Designing a minibinder for citrate lyase subunit gamma

The target was citrate lyase subunit gamma (acyl carrier protein) from Phytoplasma.

Target sequence: MSNNYENIDSNKIVFCGSLESSDCLVTIEPNNDNKVNISIESPFIRQFGKRIKKLCLDILQERNITTCNLVIQDQGAIDEVIKSRIVTALDRLTKNIEILNSENK

Starting binder sequence: NLSKDEIYYLMRVILRIAYEGVKKFEKEYEEKGKLSKKREEFVKNFQDDADYWTDAFDSGTLDQKKFIEYIKEVLEIV

Predicted complex (target, then binder):
Amino acid sequence: MSNNYENIDSNKIVFCGSLESSDCLVTIEPNNDNKVNISIESPFIRQFGKRIKKLCLDILQERNITTCNLVIQDQGAIDEVIKSRIVTALDRLTKNIEILNSENK
Amino acid sequence: NLSKDEIYYLMRVILRIAYEGVKKFEKEYEEKGKLSKKREEFVKNFQDDADYWTDAFDSGTLDQKKFIEYIKEVLEIV
């Protein structure tokens, strides 16, 4: 098994967060590209874009996620908020996989 | 005398506050056709100031006294 999200629900998109000031909206969907695609939209892309990307990659690596599309629409969130939104979105995606696996056993 | 983590947190917060000020002043200019010289300079300099502070932080050369003065200047104008 090369990843935990392989083709269980290719149309399933999960979200966490908002576009309010000091928040960010994280969107994650499975893909079949065998890679991680990260897109960051932020008024602070020049200042913090590399750090936000590193946060995303570090969390994905810790969770052993090797294929997904991840979009962050940032409105000035601090690192703790960004991490919280990513982790919650990933938990929602993982929960869907666990439910499907229990149905197949 | 602030820690590196405290400086980083303040930098994230103050740059967000400054950006919101820039947006407010740009709208004021669109509605009234003018800004004070101080506000005009703040808007023009924001991106370069943000780059300066983040580069200074990343290189370990950030002067904390000057950074606190920048914070005070932002909070006075916005």

All structures and outcomes here were predicted rather than measured, and real binding may differ.

With Tyr8His and Ala50Gln, the binder was predicted to hold the target far more weakly than the starting design did. Tyr8, in the binder's first helix, had rested against target Phe48 and Arg51, and Ala50, in its second helix, against target Gln47. The candidate could not be placed reliably on the target, and neither mutation could be blamed alone.

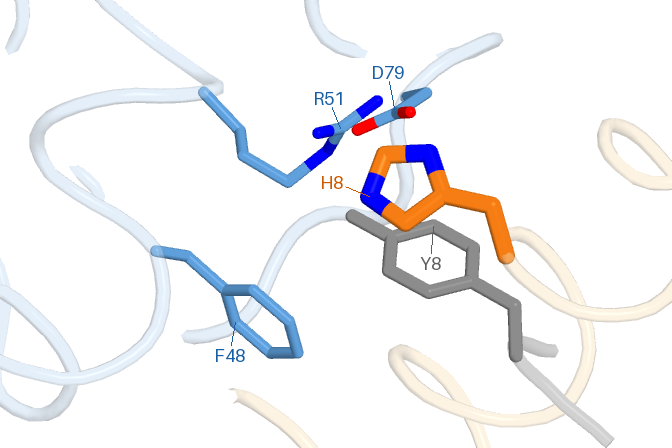
Tyr8His, with the old side chain in gray, the new one in orange, and target Phe48, Arg51 and Asp79 in blue. Throughout, dashed lines are the polar contacts of just the one model drawn; the discussion ignores those that don't recur across predictions.

When Arg16Gln was introduced into the working design, still the starting sequence, predicted binding held about steady. Glutamine kept this first-helix position against target Gly76 but lost arginine's hydrogen bond to target Ser22, suggesting that bond was dispensable. Elsewhere, binder Tyr8 gained a hydrogen bond to target Arg51, while binder Phe57 and Asp58 let go of that residue.

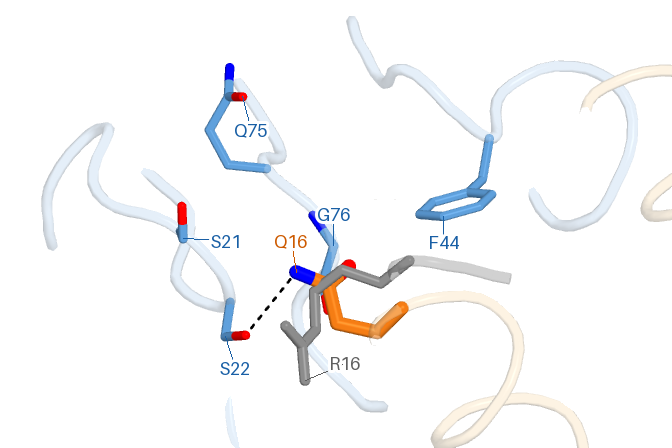
Arg16Gln beside target Ser21, Ser22 and Gly76.

Carrying Asp51Gln, the binder was expected to bind more weakly than the working design. In the second helix, Asp51 had formed a salt bridge with target Arg46 and a hydrogen bond with target Gln47. No dependable complex emerged with glutamine, perhaps because a neutral amide cannot replace the charge pairing.

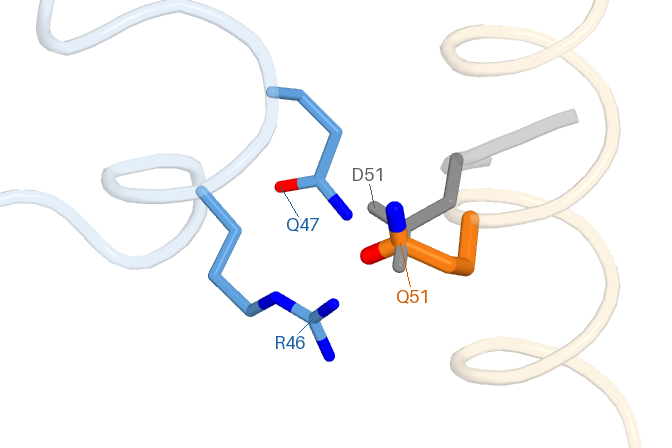
Asp51Gln beside target Arg46 and Gln47.

The candidate with Tyr8Ala and Asp51Asn was compared with the working design, and its computed binding was far worse. Its position on the target was uncertain. Losing both the ring against target Phe48 and the charge facing target Arg46 was a plausible cause.

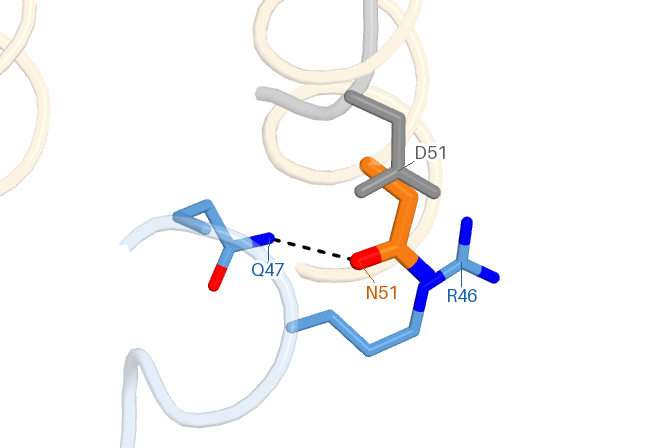
Asp51Asn with target Arg46 and Gln47.

With Leu15Phe, the target was predicted to be held more tightly. This first-helix leucine had touched only target Phe48, whereas phenylalanine also reached target Phe44 and Gln47. The larger ring probably filled this aromatic patch more fully. Among other shifts, binder Phe46 met target Phe44 and binder Asp48 formed a salt bridge with target Arg46. The mutation entered the working design.

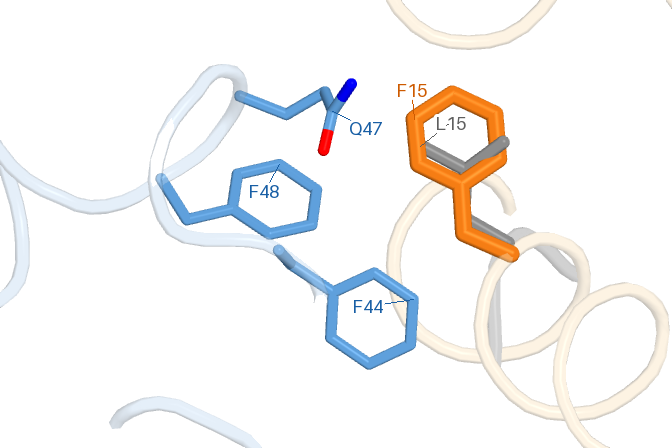
Leu15Phe among target Phe44, Gln47 and Phe48.

When Tyr19Ile and Ala50Phe were introduced, predicted binding declined sharply. Binder Tyr19, in the first helix, had lain against target Pro43 and Phe44, and binder Ala50 against target Gln47. The new arrangement was too uncertain to interpret. Isoleucine may have covered less surface than the flat ring, or phenylalanine may have crowded the interface.

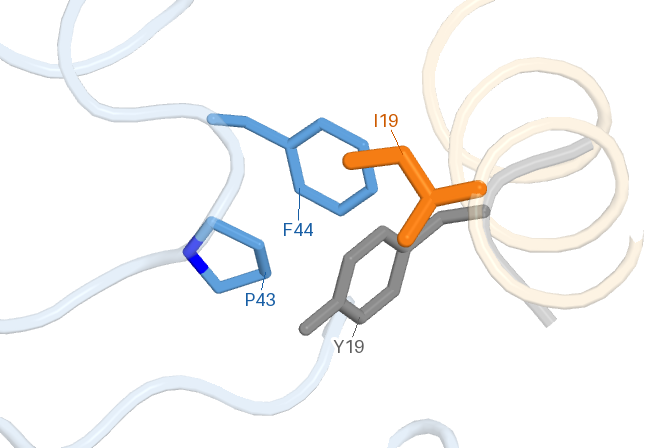
Tyr19Ile beside target Pro43 and Phe44.

Carrying Glu20Asn and Asp51Asn, the candidate was modelled as a weaker binder than the working design. Binder Asn20 kept the hydrogen bond to target Ser21, and Asn51 the one to target Gln47. However, target Arg46 lost its salt bridges to binder positions 48 and 51, again suggesting that charge mattered there.

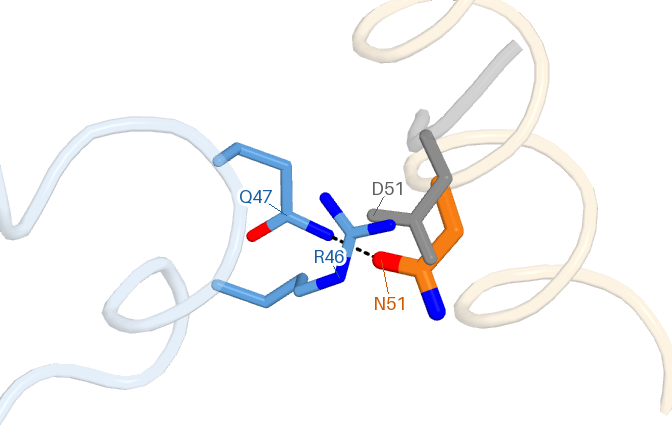
Asp51Asn near target Arg46 and Gln47.

The Ala50Ile candidate was judged about equal to the working design in predicted binding, and was not kept. Isoleucine retained the contact with target Gln47 and reached target Phe44. That gain may have been offset, since binder Phe46 left target Phe44 and binder Gln47 lost its hydrogen bonds to the target's Gln47 and Pro43 backbone.

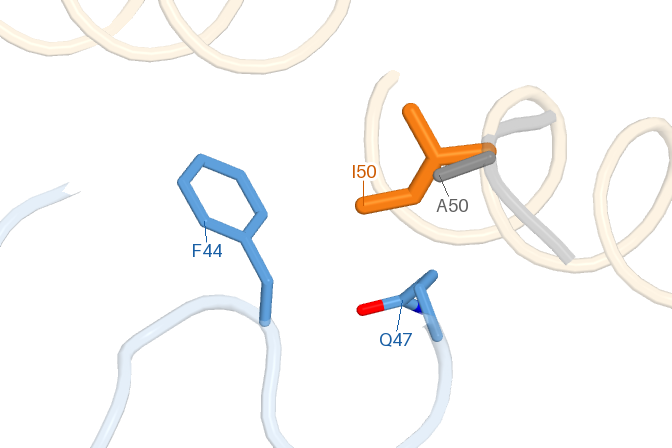
Ala50Ile beside target Phe44 and Gln47.

With Tyr8Glu and Arg12Phe, the expected hold on the target was much weaker. Binder Arg12, in the first helix, had lain against target Phe48 and Ile78, hydrogen-bonded to the target's Ala77 backbone and paired with its Asp79. Phenylalanine could supply neither polar interaction, and glutamate removed the binder's Tyr8 ring from target Phe48. Either might explain why no convincing complex was found.

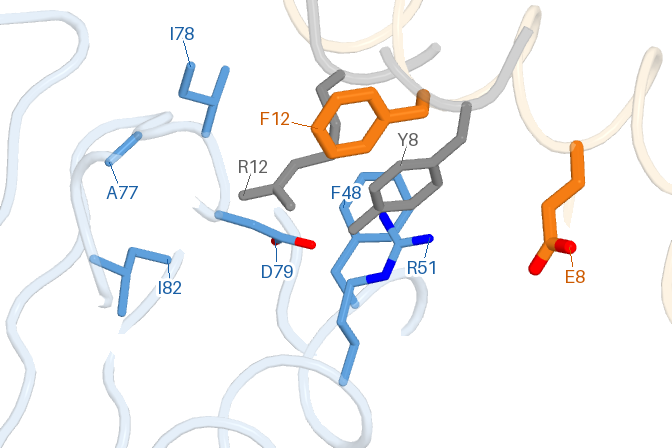
Arg12Phe and Tyr8Glu with target Phe48, Arg51, Ala77, Ile78 and Asp79.

When Lys32Asn was introduced, computed binding hardly moved, and the working design stayed as it was. Neither side chain at this first-helix position made lasting contact with the target.

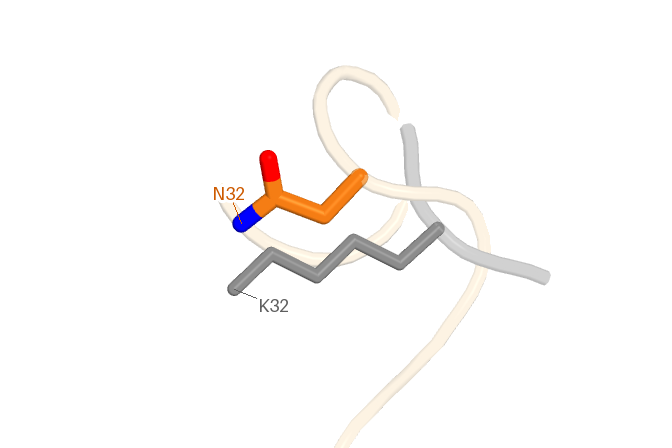
Lys32Asn, with no target residue close enough to draw.

Carrying Phe15Met, the binder was predicted to bind less well than the working design. Methionine still touched target Phe44 and Phe48 but missed target Gln47, while binder Thr54 regained contact with target Phe48. Like leucine before it, methionine probably matched this aromatic patch less well than a broad, rigid ring.

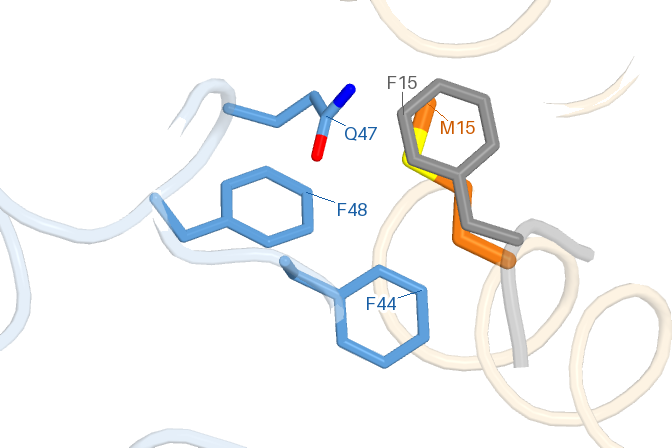
Phe15Met among target Phe44, Gln47 and Phe48.

The candidate with Arg16Ala and Glu28Gln was set against the working design, and its predicted binding was better. Binder Ala16 kept contact with target Gly76 and gave up target Ser22, while binder Glu20 settled against target Ser21. Position 28, further along the first helix, had no persistent target contact before or after. A small residue may have fitted more easily against the target's loops, but the mutations were not tested separately. Both were carried forward.

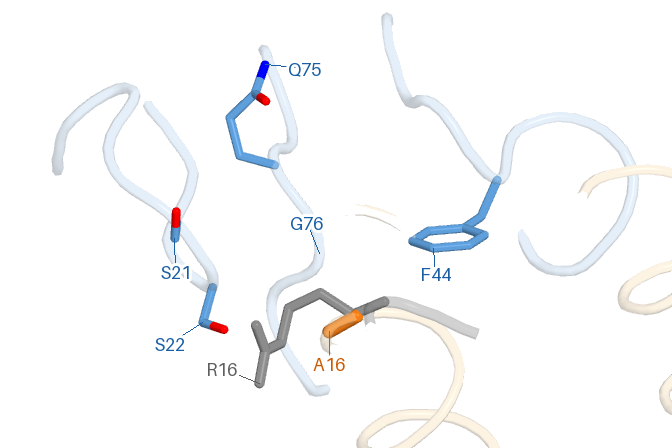
Arg16Ala beside target Ser21, Ser22 and Gly76.

With Tyr29Lys and Thr61Ile, the target was expected to be held about as tightly as before. These binder positions, in the first helix and a loop respectively, did not consistently engage the target in either form. Neither mutation was retained.

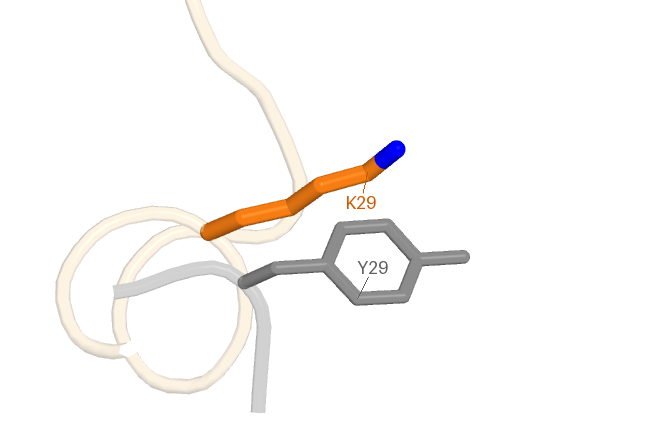
Tyr29Lys, with no target residue near enough to show.

When Gln47Glu, Ala50Ile, Trp53Phe and Lys72Asn were introduced together, predicted binding improved. Binder Glu47 gave up glutamine's hydrogen bonds and only grazed target Gln47, while binder Ile50 lay against target Phe44 and Gln47. Binder positions 53 and 72, in the second and third helices, remained without stable target contacts. Target Arg46 gained packing from binder Asp51 and a salt bridge from binder Asp55, which may have helped. Ala50Ile alone had made little difference earlier, and no single mutation could be credited. All four joined the working design.

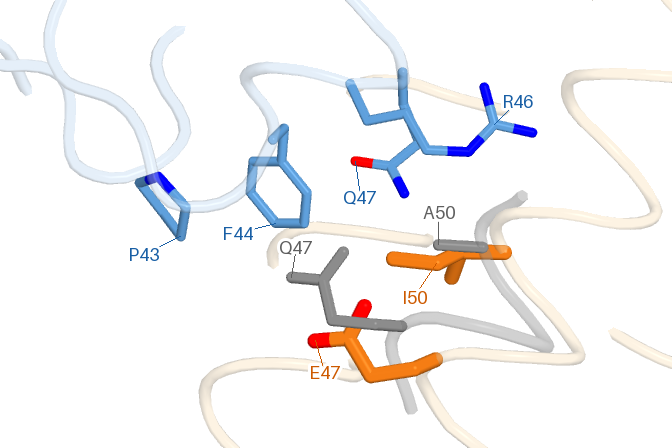
Binder mutations Gln47Glu and Ala50Ile with target Pro43, Phe44, Arg46 and Gln47.

Carrying Lys24Arg and Asp48Ser, the binder was predicted to be much like the working design, which was left unchanged. Neither position held a regular target contact before or after. Binder Asp48 had already lost its salt bridge to target Arg46, so there was probably little left to lose.

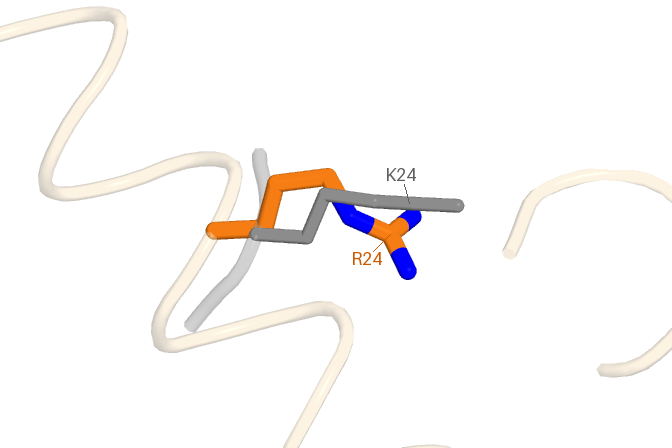
Lys24Arg, with no target residue within drawing range.

The candidate with Met11Gln and Glu20Gln was judged far worse than the working design in computed binding. In the binder's first helix, Gln11 still touched target Phe48, but set a polar amide against a hydrophobic ring. Binder Gln20 stayed against target Ser21 without the hydrogen bond, and binder Phe57 and Asp58 lost hold of target Arg51. Either mutation could have driven the decline.

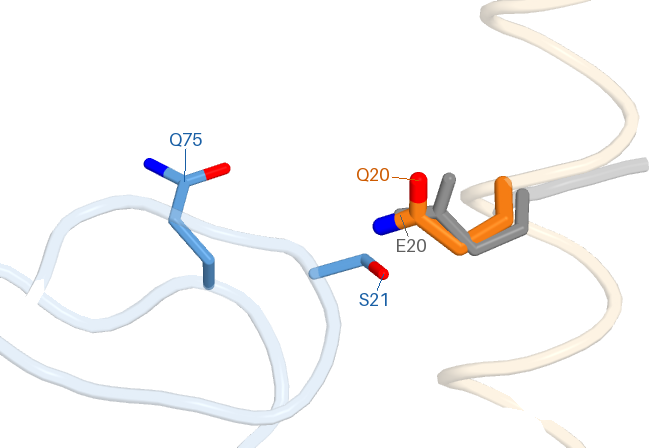
Glu20Gln beside target Ser21 and Gln75.

With Tyr19His and Asp58Ala, the target was predicted to be held far more weakly. Binder His19 still met target Pro43 and Phe44, though with a smaller, more polar ring. In the second helix, Ala58 lost the salt bridge to target Arg51, and neighbouring Phe57 lost contact too. Those Arg51 contacts had vanished with Arg16Gln at no clear cost, so their loss alone may not explain the drop.

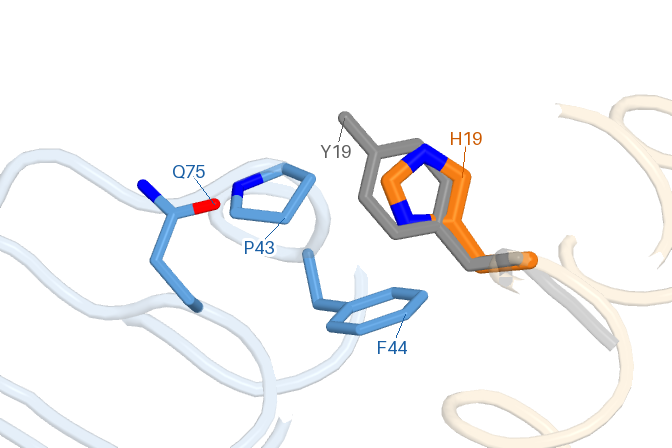
Tyr19His beside target Pro43, Phe44 and Gln75.

The best design overall combined Leu15Phe, Arg16Ala, Glu28Gln, Gln47Glu, Ala50Ile, Trp53Phe and Lys72Asn. It had a confidently modelled interface and was predicted to bind far better than the starting design.

Final binder sequence: NLSKDEIYYLMRVIFAIAYEGVKKFEKQYEEKGKLSKKREEFVKNFEDDIDYFTDAFDSGTLDQKKFIEYINEVLEIV

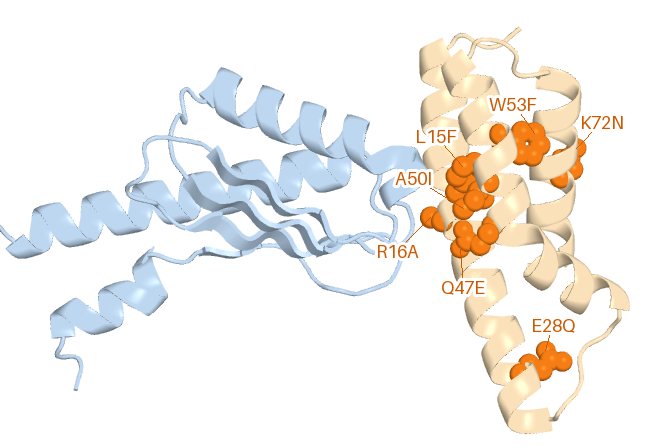
The final complex, with the target in pale blue, the binder in pale orange, and side chains that differ from the start as orange spheres.

The predictions favored a binder that covered target Pro43, Phe44 and Phe48 with aromatic and hydrophobic side chains. The clearest case was phenylalanine at binder position 15, which outperformed leucine and methionine. Binder Tyr8, Met11, Tyr19 and Ile50 completed that surface, and a small alanine sufficed at position 16.

Around this patch, the predictions favored complementary charges: binder Arg12 facing target Asp79, binder Asp51 and Asp55 facing target Arg46, and binder Asp58 facing target Arg51, with binder Glu20 hydrogen-bonded to target Ser21. Of these, only Asp51 was tested alone, and the predictions argued against neutralizing it. With less certainty, because the mutations came in pairs, they also argued against replacing binder Arg12, Glu20 or Asp58, giving up the tyrosines at 8 and 19, making position 11 polar, or putting glutamine or phenylalanine at position 50.